# Reading a nanobody interface on a ParE-like toxin

The target is a ParE-like toxin domain protein from a bacterial type II toxin-antitoxin system: MKMLFKPPFRKFVKKQSRSFQLAIEDEVEKILNNTDIGETKKGDLSEFKVHKCNFKGQQFLIAYHLEKHCIILYMIGSHENFYLKLKRHLKEAE

The starting binder is a 120-residue nanobody: QVQLVESGGALVQPGGSLRLSCAASGRTISDYAMRWYRQAPGKEREWVAYIRSSGSITLYEDSVKGRFTISRDDARNTVYLQMNSLKPEDTAVYYCAALLSLILSDEEYWGQGTQVTVSS

Structure prediction before any mutation:
């Protein structure tokens, strides 16, 4: 199973403190261990799972998509407008 | 550059125990998250265990959870995998890996592997 990280995901992580980067990597490893850990979404986002995480009392979300041989990490961010930003990202990638 | 050498693989009976070692050289592994993978004949390499660079977080593949324990000794530049209650399905070549960042870097280092065989 390969992992692919989309540019918005990488850009977000690059901007964070080292401690937050390590926490994000822990959560990505959890997804690799159990790809069903994320909540399946409905409607326009039905192909995505969203893993809800906490770091120092703040919630952050990881959106990913499963393909036959690959886990694609699309986006990571705070809960505010996360799903609207994810929908916008998908339309621009198309 | 980091060089990794696994050792401790052996032939054991079901229910037995083994401790694998992954000795690192060339660079300290204190900043690296460390992982164990395994590959059985004819199968893809699969993740087994993970330990954060600080050592504060460990994660395990479901089939080994409760039986395997990953640990690190940064002073000796070594990572361990304690394997208890071994089963025939644990038979594989075991590899350790060091990644500086899973997300931000393609920099990864792998050992050559150590064979574990579980059979009566």
């Amino acid at each position: 199973m390969k992992m692919l990280f989309k540019p918005p995901f990488r850009k977000f992580v690059k901007k964070q403190s080292r401690s937050f980067q390590l926490a994000i990597e822990d959560e990505v490893e959890k997804i690799l261990n159990n790809t069903d850990i994320g909540e399946t979404k409905k409607g326009d986002l039905s192909e995505f799972k969203v893993h809800k995480c906490n770091f120092k009392g703040q919630q952050f979300l990881i959106a990913y998509h499963l393909e036959k041989h690959c886990i694609i990490l699309y986006m990571i961010g705070s809960h505010e407008n996360f799903y609207l930003k994810l929908k916008r990202h998908l339309k621009e990638a198309e | 550059q980091v060089q990794l050498v696994e050792s401790g693989g052996a032939l054991v009976q079901p229910g037995g125990s083994l401790r694998l070692s992954c000795a690192a050289s060339g660079r300290t592994i204190s900043d690296y998250a460390m992982r164990w993978y395994r590959q059985a004949p004819g199968k893809e390499r699969e993740w087994v265990a993970y330990i954060r660079s600080s050592g504060s977080i460990t994660l395990y593949e479901d089939s080994v959870k409760g039986r395997f324990t990953i640990s690190r000794d940064d002073a000796r530049n070594t990572v361990y995998l304690q394997m208890n209650s071994l089963k025939p399905e644990d038979t594989a070549v075991y590899y350790c890996a060091a990644l500086l960042s899973l997300i931000l870097s393609d920099e990864e280092y792998w050992g050559q592997g150590t064979q574990v065989t579980v059979s009566s």

The site is mostly helical. Target Glu25, Asp26 and Glu29 form an acidic patch, met respectively by binder Ser101 in CDR3, Tyr50 and Arg52 in CDR2, and Arg35 in CDR1. Beside it, CDR3 lays Leu102, Ile103 and Leu104 across a largely hydrophobic surface that includes the target's strand residues Met3 and Phe5 and its helical Phe9, Val13 and Val28.

All structures and binding outcomes here are computational predictions, not measured results. Numbering is sequential along each chain and follows no antibody scheme.

## Y50T + L104F

In the starting binder, Tyr50 hydrogen-bonds to target Asp26 and rests against Glu29, while binder Leu104 lies on target Arg10, Val13 and Lys14. With both changed, the candidate is far more likely to bind, by the model, and becomes the current lead.

Thr50 hydrogen-bonds to target Glu29, which also gains a salt bridge from binder Arg52. Phe104 keeps the leucine's partners and may cover them more fully, but the two contributions cannot be separated here.

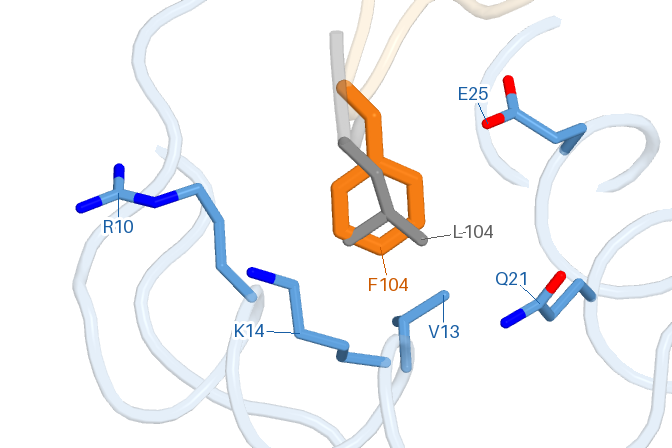
L104F, with the old side chain in gray, the new one in orange and target residues, including Arg10, Val13 and Lys14, in blue. These views use one predicted model apiece and draw its polar contacts as dashes; the text follows the consensus of the predictions, so the two can differ.

## T50H + I103Y

Binder Thr50 hydrogen-bonds to target Glu29, and Ile103 of CDR3 sits among target Phe5, Phe9, Val13, Glu25 and Val28. The model makes this candidate much less likely to bind than the current lead.

It finds no reliable placement for the binder. Both replacements are bulkier, so crowding is plausible, though either could be responsible.

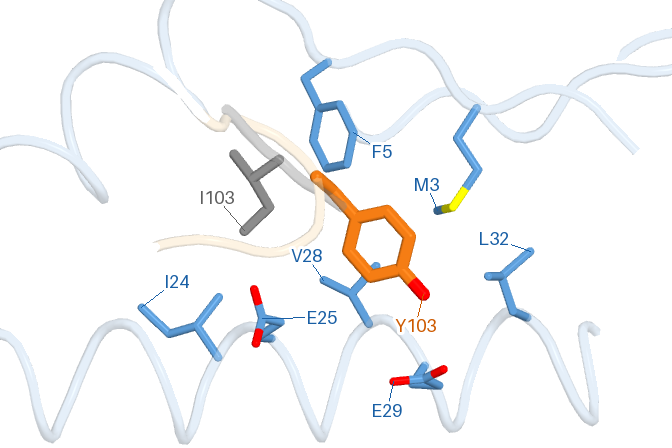
I103Y beside target residues including Phe5, Ile24, Glu25 and Val28.

## T50Y + I103N

Tyrosine replaces binder Thr50, the partner of target Glu29, and asparagine replaces binder Ile103 in the hydrophobic patch. Predicted binding becomes less likely, so the current lead stays.

The pose shifts. Tyr50 recovers its hydrogen bond to target Asp26, but Asn103 finds no lasting partner. A polar amide is probably a poor match for the target's phenylalanines and valines.

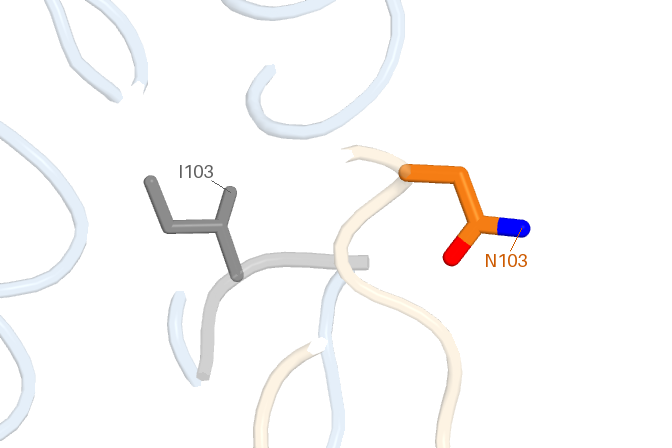
I103N, with the old binder superimposed on the new pose.

## D31Y + F104A

Asp31 in CDR1 only grazes target Arg18, whereas binder Phe104 covers target Arg10, Val13 and Lys14. Changing both leaves the nanobody far less likely to bind in the model.

No dependable pose emerges. Alanine presumably gives up the ring's packing surface, although the new tyrosine may also do harm.

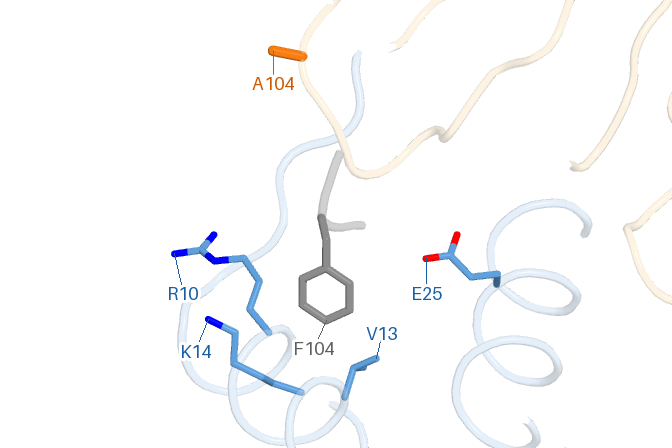
F104A overlaid on the earlier design's pose, with target Arg10, Val13, Lys14 and Glu25.

## I57H + L99R

Ile57 in CDR2 leans on target Asp26, and Leu99 in CDR3 has no stable contact with the target. By the model, this candidate is more likely to bind, and it takes over as the current lead.

His57 adds a hydrogen bond to target Asp26, a sensible exchange for hydrocarbon beside a carboxylate. Binder Arg52 gains a salt bridge and a hydrogen bond with target Glu25, and binder Ile103 a backbone hydrogen bond with target Arg10. Arg99 has no steady partner, but its charge may suit the acidic surface, so either change could help.

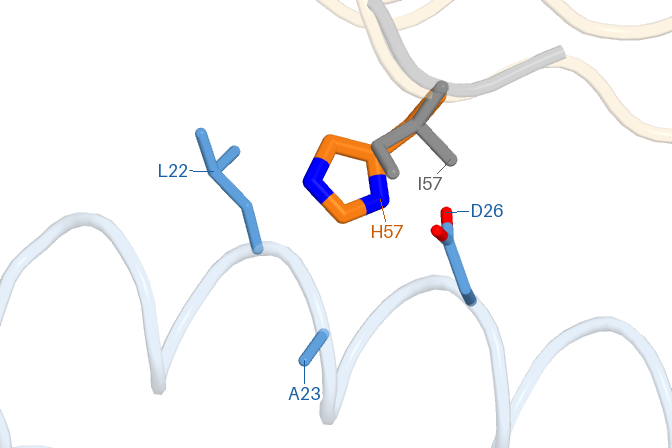
I57H near target Leu22, Ala23 and Asp26, with the old binder superimposed on the new pose.

## T50Y

Binder Thr50, still hydrogen-bonded to target Glu29, reverts to tyrosine with no other change. The computed likelihood of binding rises, and this is the new current lead.

Tyr50 reaches target Asp26 with its hydroxyl and lays its ring against Glu29. Binder Arg52 leaves target Glu25 and meets Leu22, while binder Leu102 picks up target Leu32. Spanning two acidic residues may be tyrosine's advantage. The result also suggests that L104F drove the first gain, though the background differs.

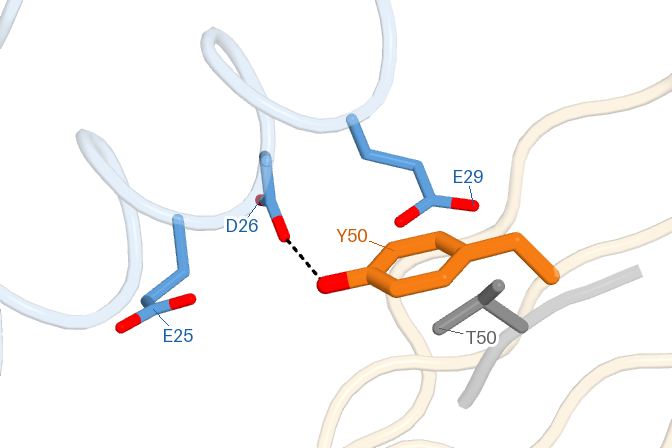
T50Y with target Glu25, Asp26 and Glu29.

## L59G + I103L

Leu59 in CDR2 lies along target Glu29 and Lys30, and binder Ile103 fills the patch around target Phe5, Phe9 and Val28. This pair is much less likely to bind, according to the model, and is dropped.

Gly59 makes no steady contact, Leu103 retains only target Val13, and binder Leu102 loses its backbone hydrogen bond to target Glu25. Packing appears to suffer in both loops.

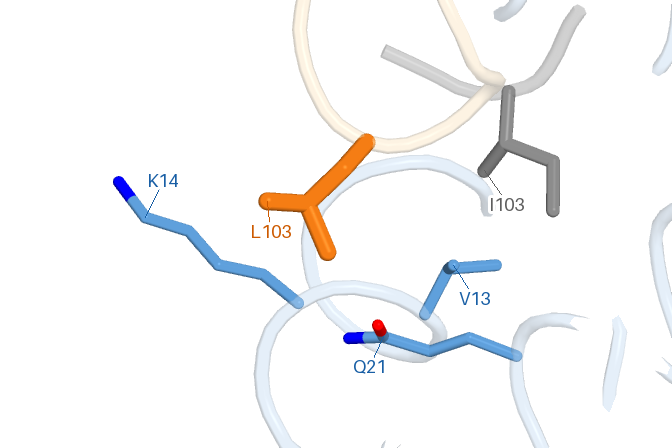
I103L near target Val13, Lys14 and Gln21, with the old binder superimposed on the new pose.

## H57P + F104L

In the current lead, His57 rests on target Asp26, and Phe104 on target Arg10, Val13 and Lys14. The model rates the candidate less likely to bind, so neither change is kept.

Pro57 still touches target Asp26 but cannot donate a hydrogen bond. Leu104 reaches only target Val13, which fits the idea that the ring covers this surface better without proving it.

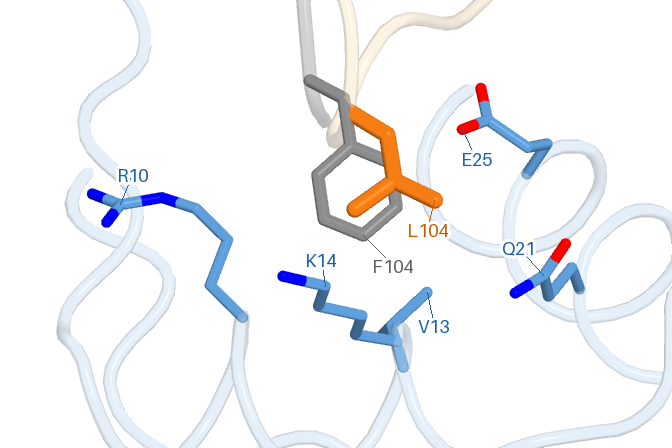
F104L with target residues including Arg10, Val13 and Lys14.

## I103L

Only binder Ile103 changes, exchanging the side chain that contacts target Phe5, Phe9, Val13, Glu25 and Val28 for its isomer. The modelled chance of binding falls sharply.

The pose moves, Leu103 holds no steady contact, and binder Leu102 comes away from target Val28, Glu29 and Leu32. Since the isomers are similarly hydrophobic, the site probably selects for shape, with isoleucine's branch near the backbone seating the loop.

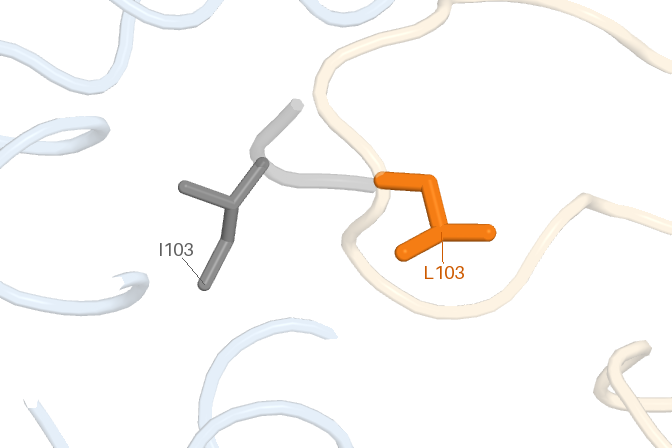
I103L, with the old binder superimposed on the new pose.

## R52F

Binder Arg52 forms a salt bridge with target Asp26 and lies against Leu22. With phenylalanine there, the model finds binding far less likely.

The ring touches target Asp26 and Lys30 but cannot pair with a charge, and binder Leu102 and Ile103 both lose target Val28. The salt bridge may therefore help to position the whole binding face.

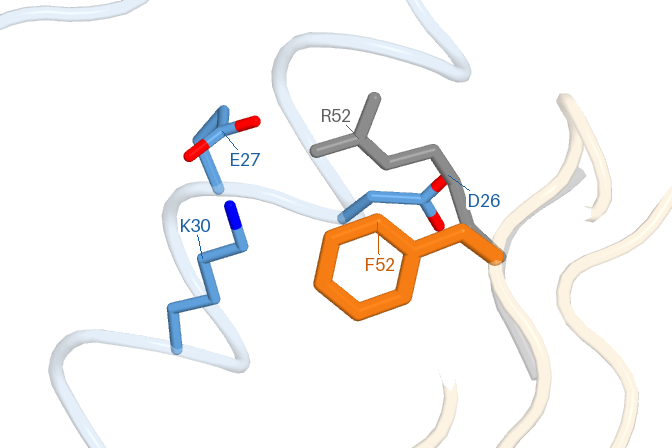
R52F near target Asp26, Glu27 and Lys30, with the old binder superimposed on the new pose.

## R35H + Y50E

Binder Arg35 makes a salt bridge to target Glu29, while binder Tyr50 spans target Asp26 and Glu29. The candidate comes out far less likely to bind in the prediction, and the current lead stands.

The model cannot settle on a pose. Removing a positive charge and adding a negative one opposite an acidic patch is a likely source of repulsion.

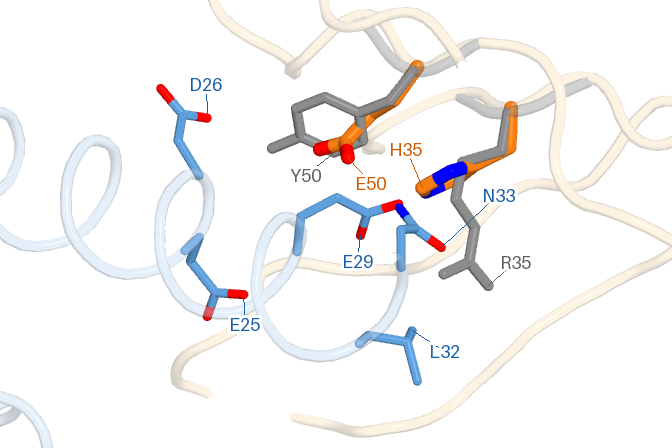
R35H + Y50E overlaid on the earlier design's pose, with target residues including Glu25, Asp26 and Glu29.

## A33Q + R35M

Both changes fall in CDR1, where Ala33 has no lasting contact and Arg35 pairs with target Glu29. Together they make binding more likely, by the model, and are carried into the current lead.

Gln33 hydrogen-bonds to target Glu25. Met35 only brushes target Glu29, but binder Arg99 now supplies the salt bridge. The nanobody seems to gain a polar contact while an earlier change takes over the charge pairing, although neither new residue is tested alone.

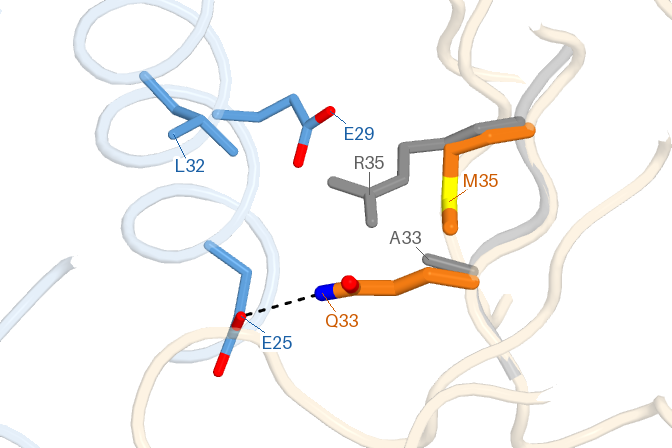
A33Q + R35M with target Glu25, Glu29 and Leu32.

## S54Y + S101N

Ser54 in CDR2 makes glancing contact with target Leu22, and binder Ser101 hydrogen-bonds to target Glu25. Against the current lead, this candidate is predicted to be less likely to bind.

Tyr54 merely skims target Arg18. Asn101 fails to keep the serine's hydrogen bond, and binder Leu102 loses its backbone bond to the same target Glu25. The longer amide may disturb the loop's close fit around that glutamate.

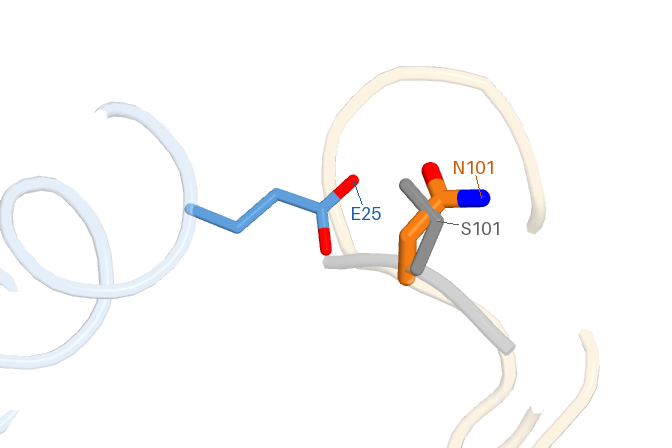
S101N beside target Glu25.

## R52K + L102D

Binder Arg52 contacts target Leu22 and Asp26. Binder Leu102 nestles against target Met3, Val28 and Leu32, with a backbone hydrogen bond to Glu25. Replacing both makes modelled binding much less likely.

There is no trustworthy pose to inspect. Lysine preserves the charge, so I suspect the aspartate, placed among hydrophobic residues and near acids, but lysine's shorter reach could matter too.

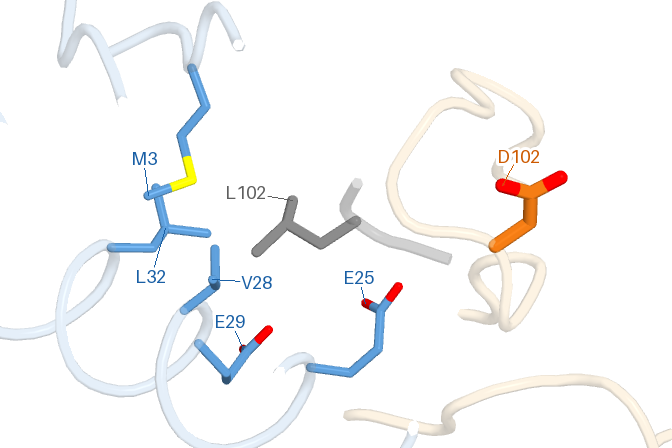
L102D overlaid on the earlier design's pose, with target residues including Met3, Val28 and Leu32.

## Y50E

Binder Tyr50, which hydrogen-bonds to target Asp26 and lies against it and Glu29, becomes glutamate. By the model, the nanobody is now far less likely to bind.

No convincing complex forms. This time the glutamate alone is enough, probably because it removes the ring and sets a carboxylate against two others.

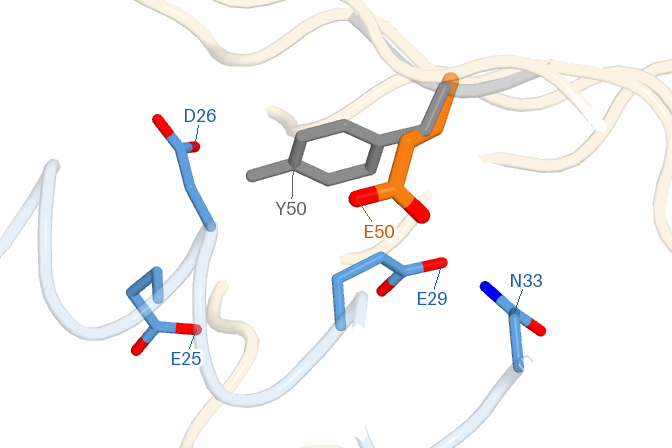
Y50E overlaid on the earlier design's pose, with target Glu25, Asp26, Glu29 and Asn33.

## S101L

Leucine replaces binder Ser101, a hydrogen-bond partner of target Glu25. The predicted likelihood of binding drops steeply.

The binder's placement is left uncertain. Leucine adds bulk and has no hydroxyl, so, as with asparagine earlier, the inference is that this position needs a small hydrogen-bond donor.

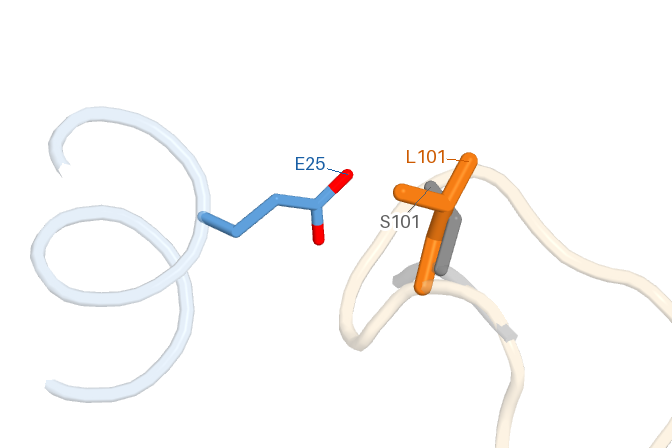
S101L overlaid on the earlier design's pose, with target Glu25.

## Y50N + L102V

Two binder side chains shrink: Tyr50, on target Asp26 and Glu29, and Leu102, on target Met3, Val28 and Leu32. The model judges the result much less likely to bind.

Asn50 hydrogen-bonds to target Glu29 instead of Asp26. Val102 keeps the backbone bond to target Glu25 but misses Met3 and Leu32, and binder Gln33 loses its hydrogen bond. Both replacements may simply be too short.

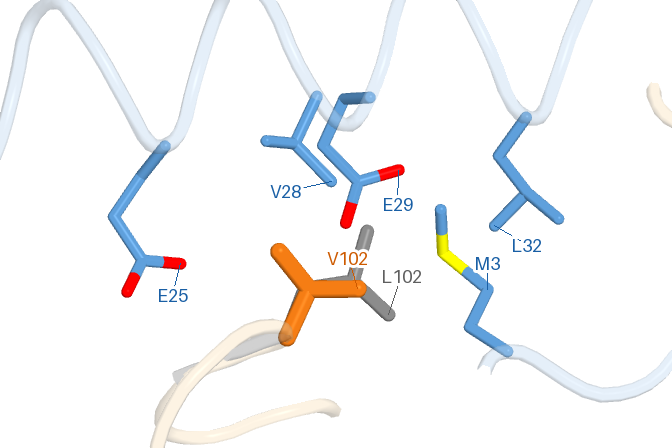
L102V with target Met3, Glu25, Val28, Glu29 and Leu32.

## Y50F + I103T

Binder Tyr50 gives up the hydroxyl that bonds to target Asp26, while binder Ile103, in the hydrophobic patch, becomes threonine. Binding is computed to be far less likely than for the current lead.

In a shifted pose, Phe50 retains only target Glu29 and Thr103 scarcely reaches target Glu25. Binder Leu102 moves over to target Gln21 and Leu22. Threonine branches as isoleucine does, so branching alone may be insufficient, though the missing tyrosine hydroxyl confounds the comparison.

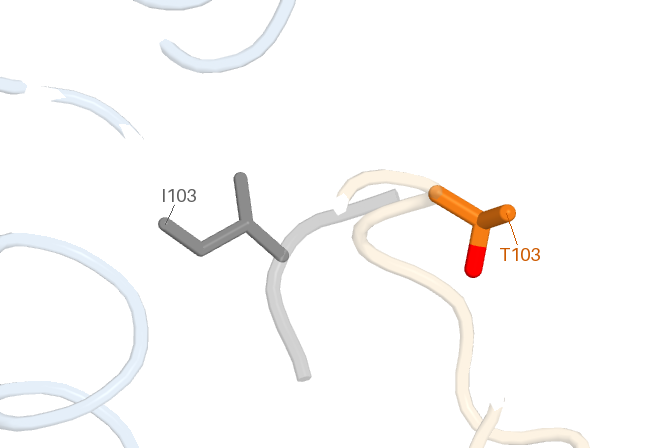
I103T, with the old binder superimposed on the new pose.

## Y50F + S53T

Binder Tyr50 again loses its hydroxyl to phenylalanine opposite target Asp26, and binder Ser53, lightly touching target Arg18 and Leu22, becomes threonine. This candidate is far less likely to bind, by the model, and is set aside.

Without a reliable pose, contacts cannot explain so large an effect. The lost hydrogen bond is a reasonable suspect, but the added methyl could also disturb CDR2.

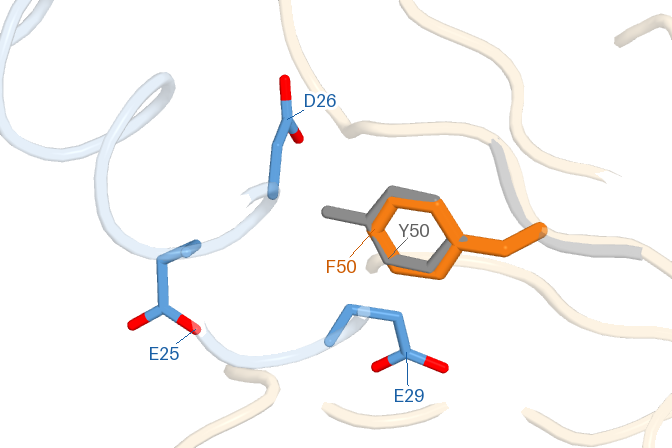
Y50F overlaid on the earlier design's pose, with target Glu25, Asp26 and Glu29.

## The final design and what the target wants

The best design is the lead established by A33Q + R35M. It differs from the start by A33Q + R35M + I57H + L99R + L104F, has a confidently predicted interface and is far more likely to bind, by the model.

Its sequence is: QVQLVESGGALVQPGGSLRLSCAASGRTISDYQMMWYRQAPGKEREWVAYIRSSGSHTLYEDSVKGRFTISRDDARNTVYLQMNSLKPEDTAVYYCAARLSLIFSDEEYWGQGTQVTVSS

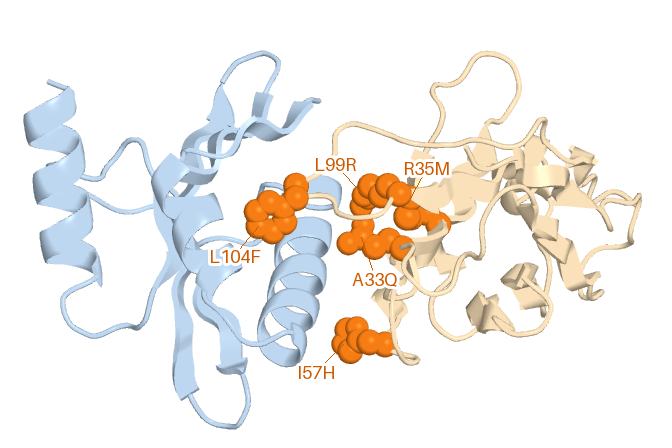
The whole final complex, with the target in pale blue, the binder in pale orange and side chains that differ from the start as orange spheres.

The predictions favor a closely fitted hydrophobic CDR3. Binder Leu102 reaches target Met3, Val28 and Leu32, binder Ile103 sits among target Phe5, Phe9, Val13 and Val28, and binder Phe104 covers target Arg10, Val13 and Lys14. The case for Ile103 is firmest, since even leucine fares badly on its own. The preferences at its two neighbors rest on paired changes.

Across the acidic patch, the predictions favor hydrogen-bond donors and well-placed positive charges. Target Glu25 takes binder Gln33 and the small Ser101. Target Asp26 takes binder Tyr50, Arg52 and His57. Target Glu29 takes packing from binder Tyr50 and Leu59 and a salt bridge, which binder Arg99 can provide in place of Arg35.

They argue against an acid at binder position 50, phenylalanine in place of the charge at 52 and bulk at 101. With less certainty, they also disfavor removing the hydroxyl of Tyr50 or putting shorter or polar side chains at binder positions 102 to 104.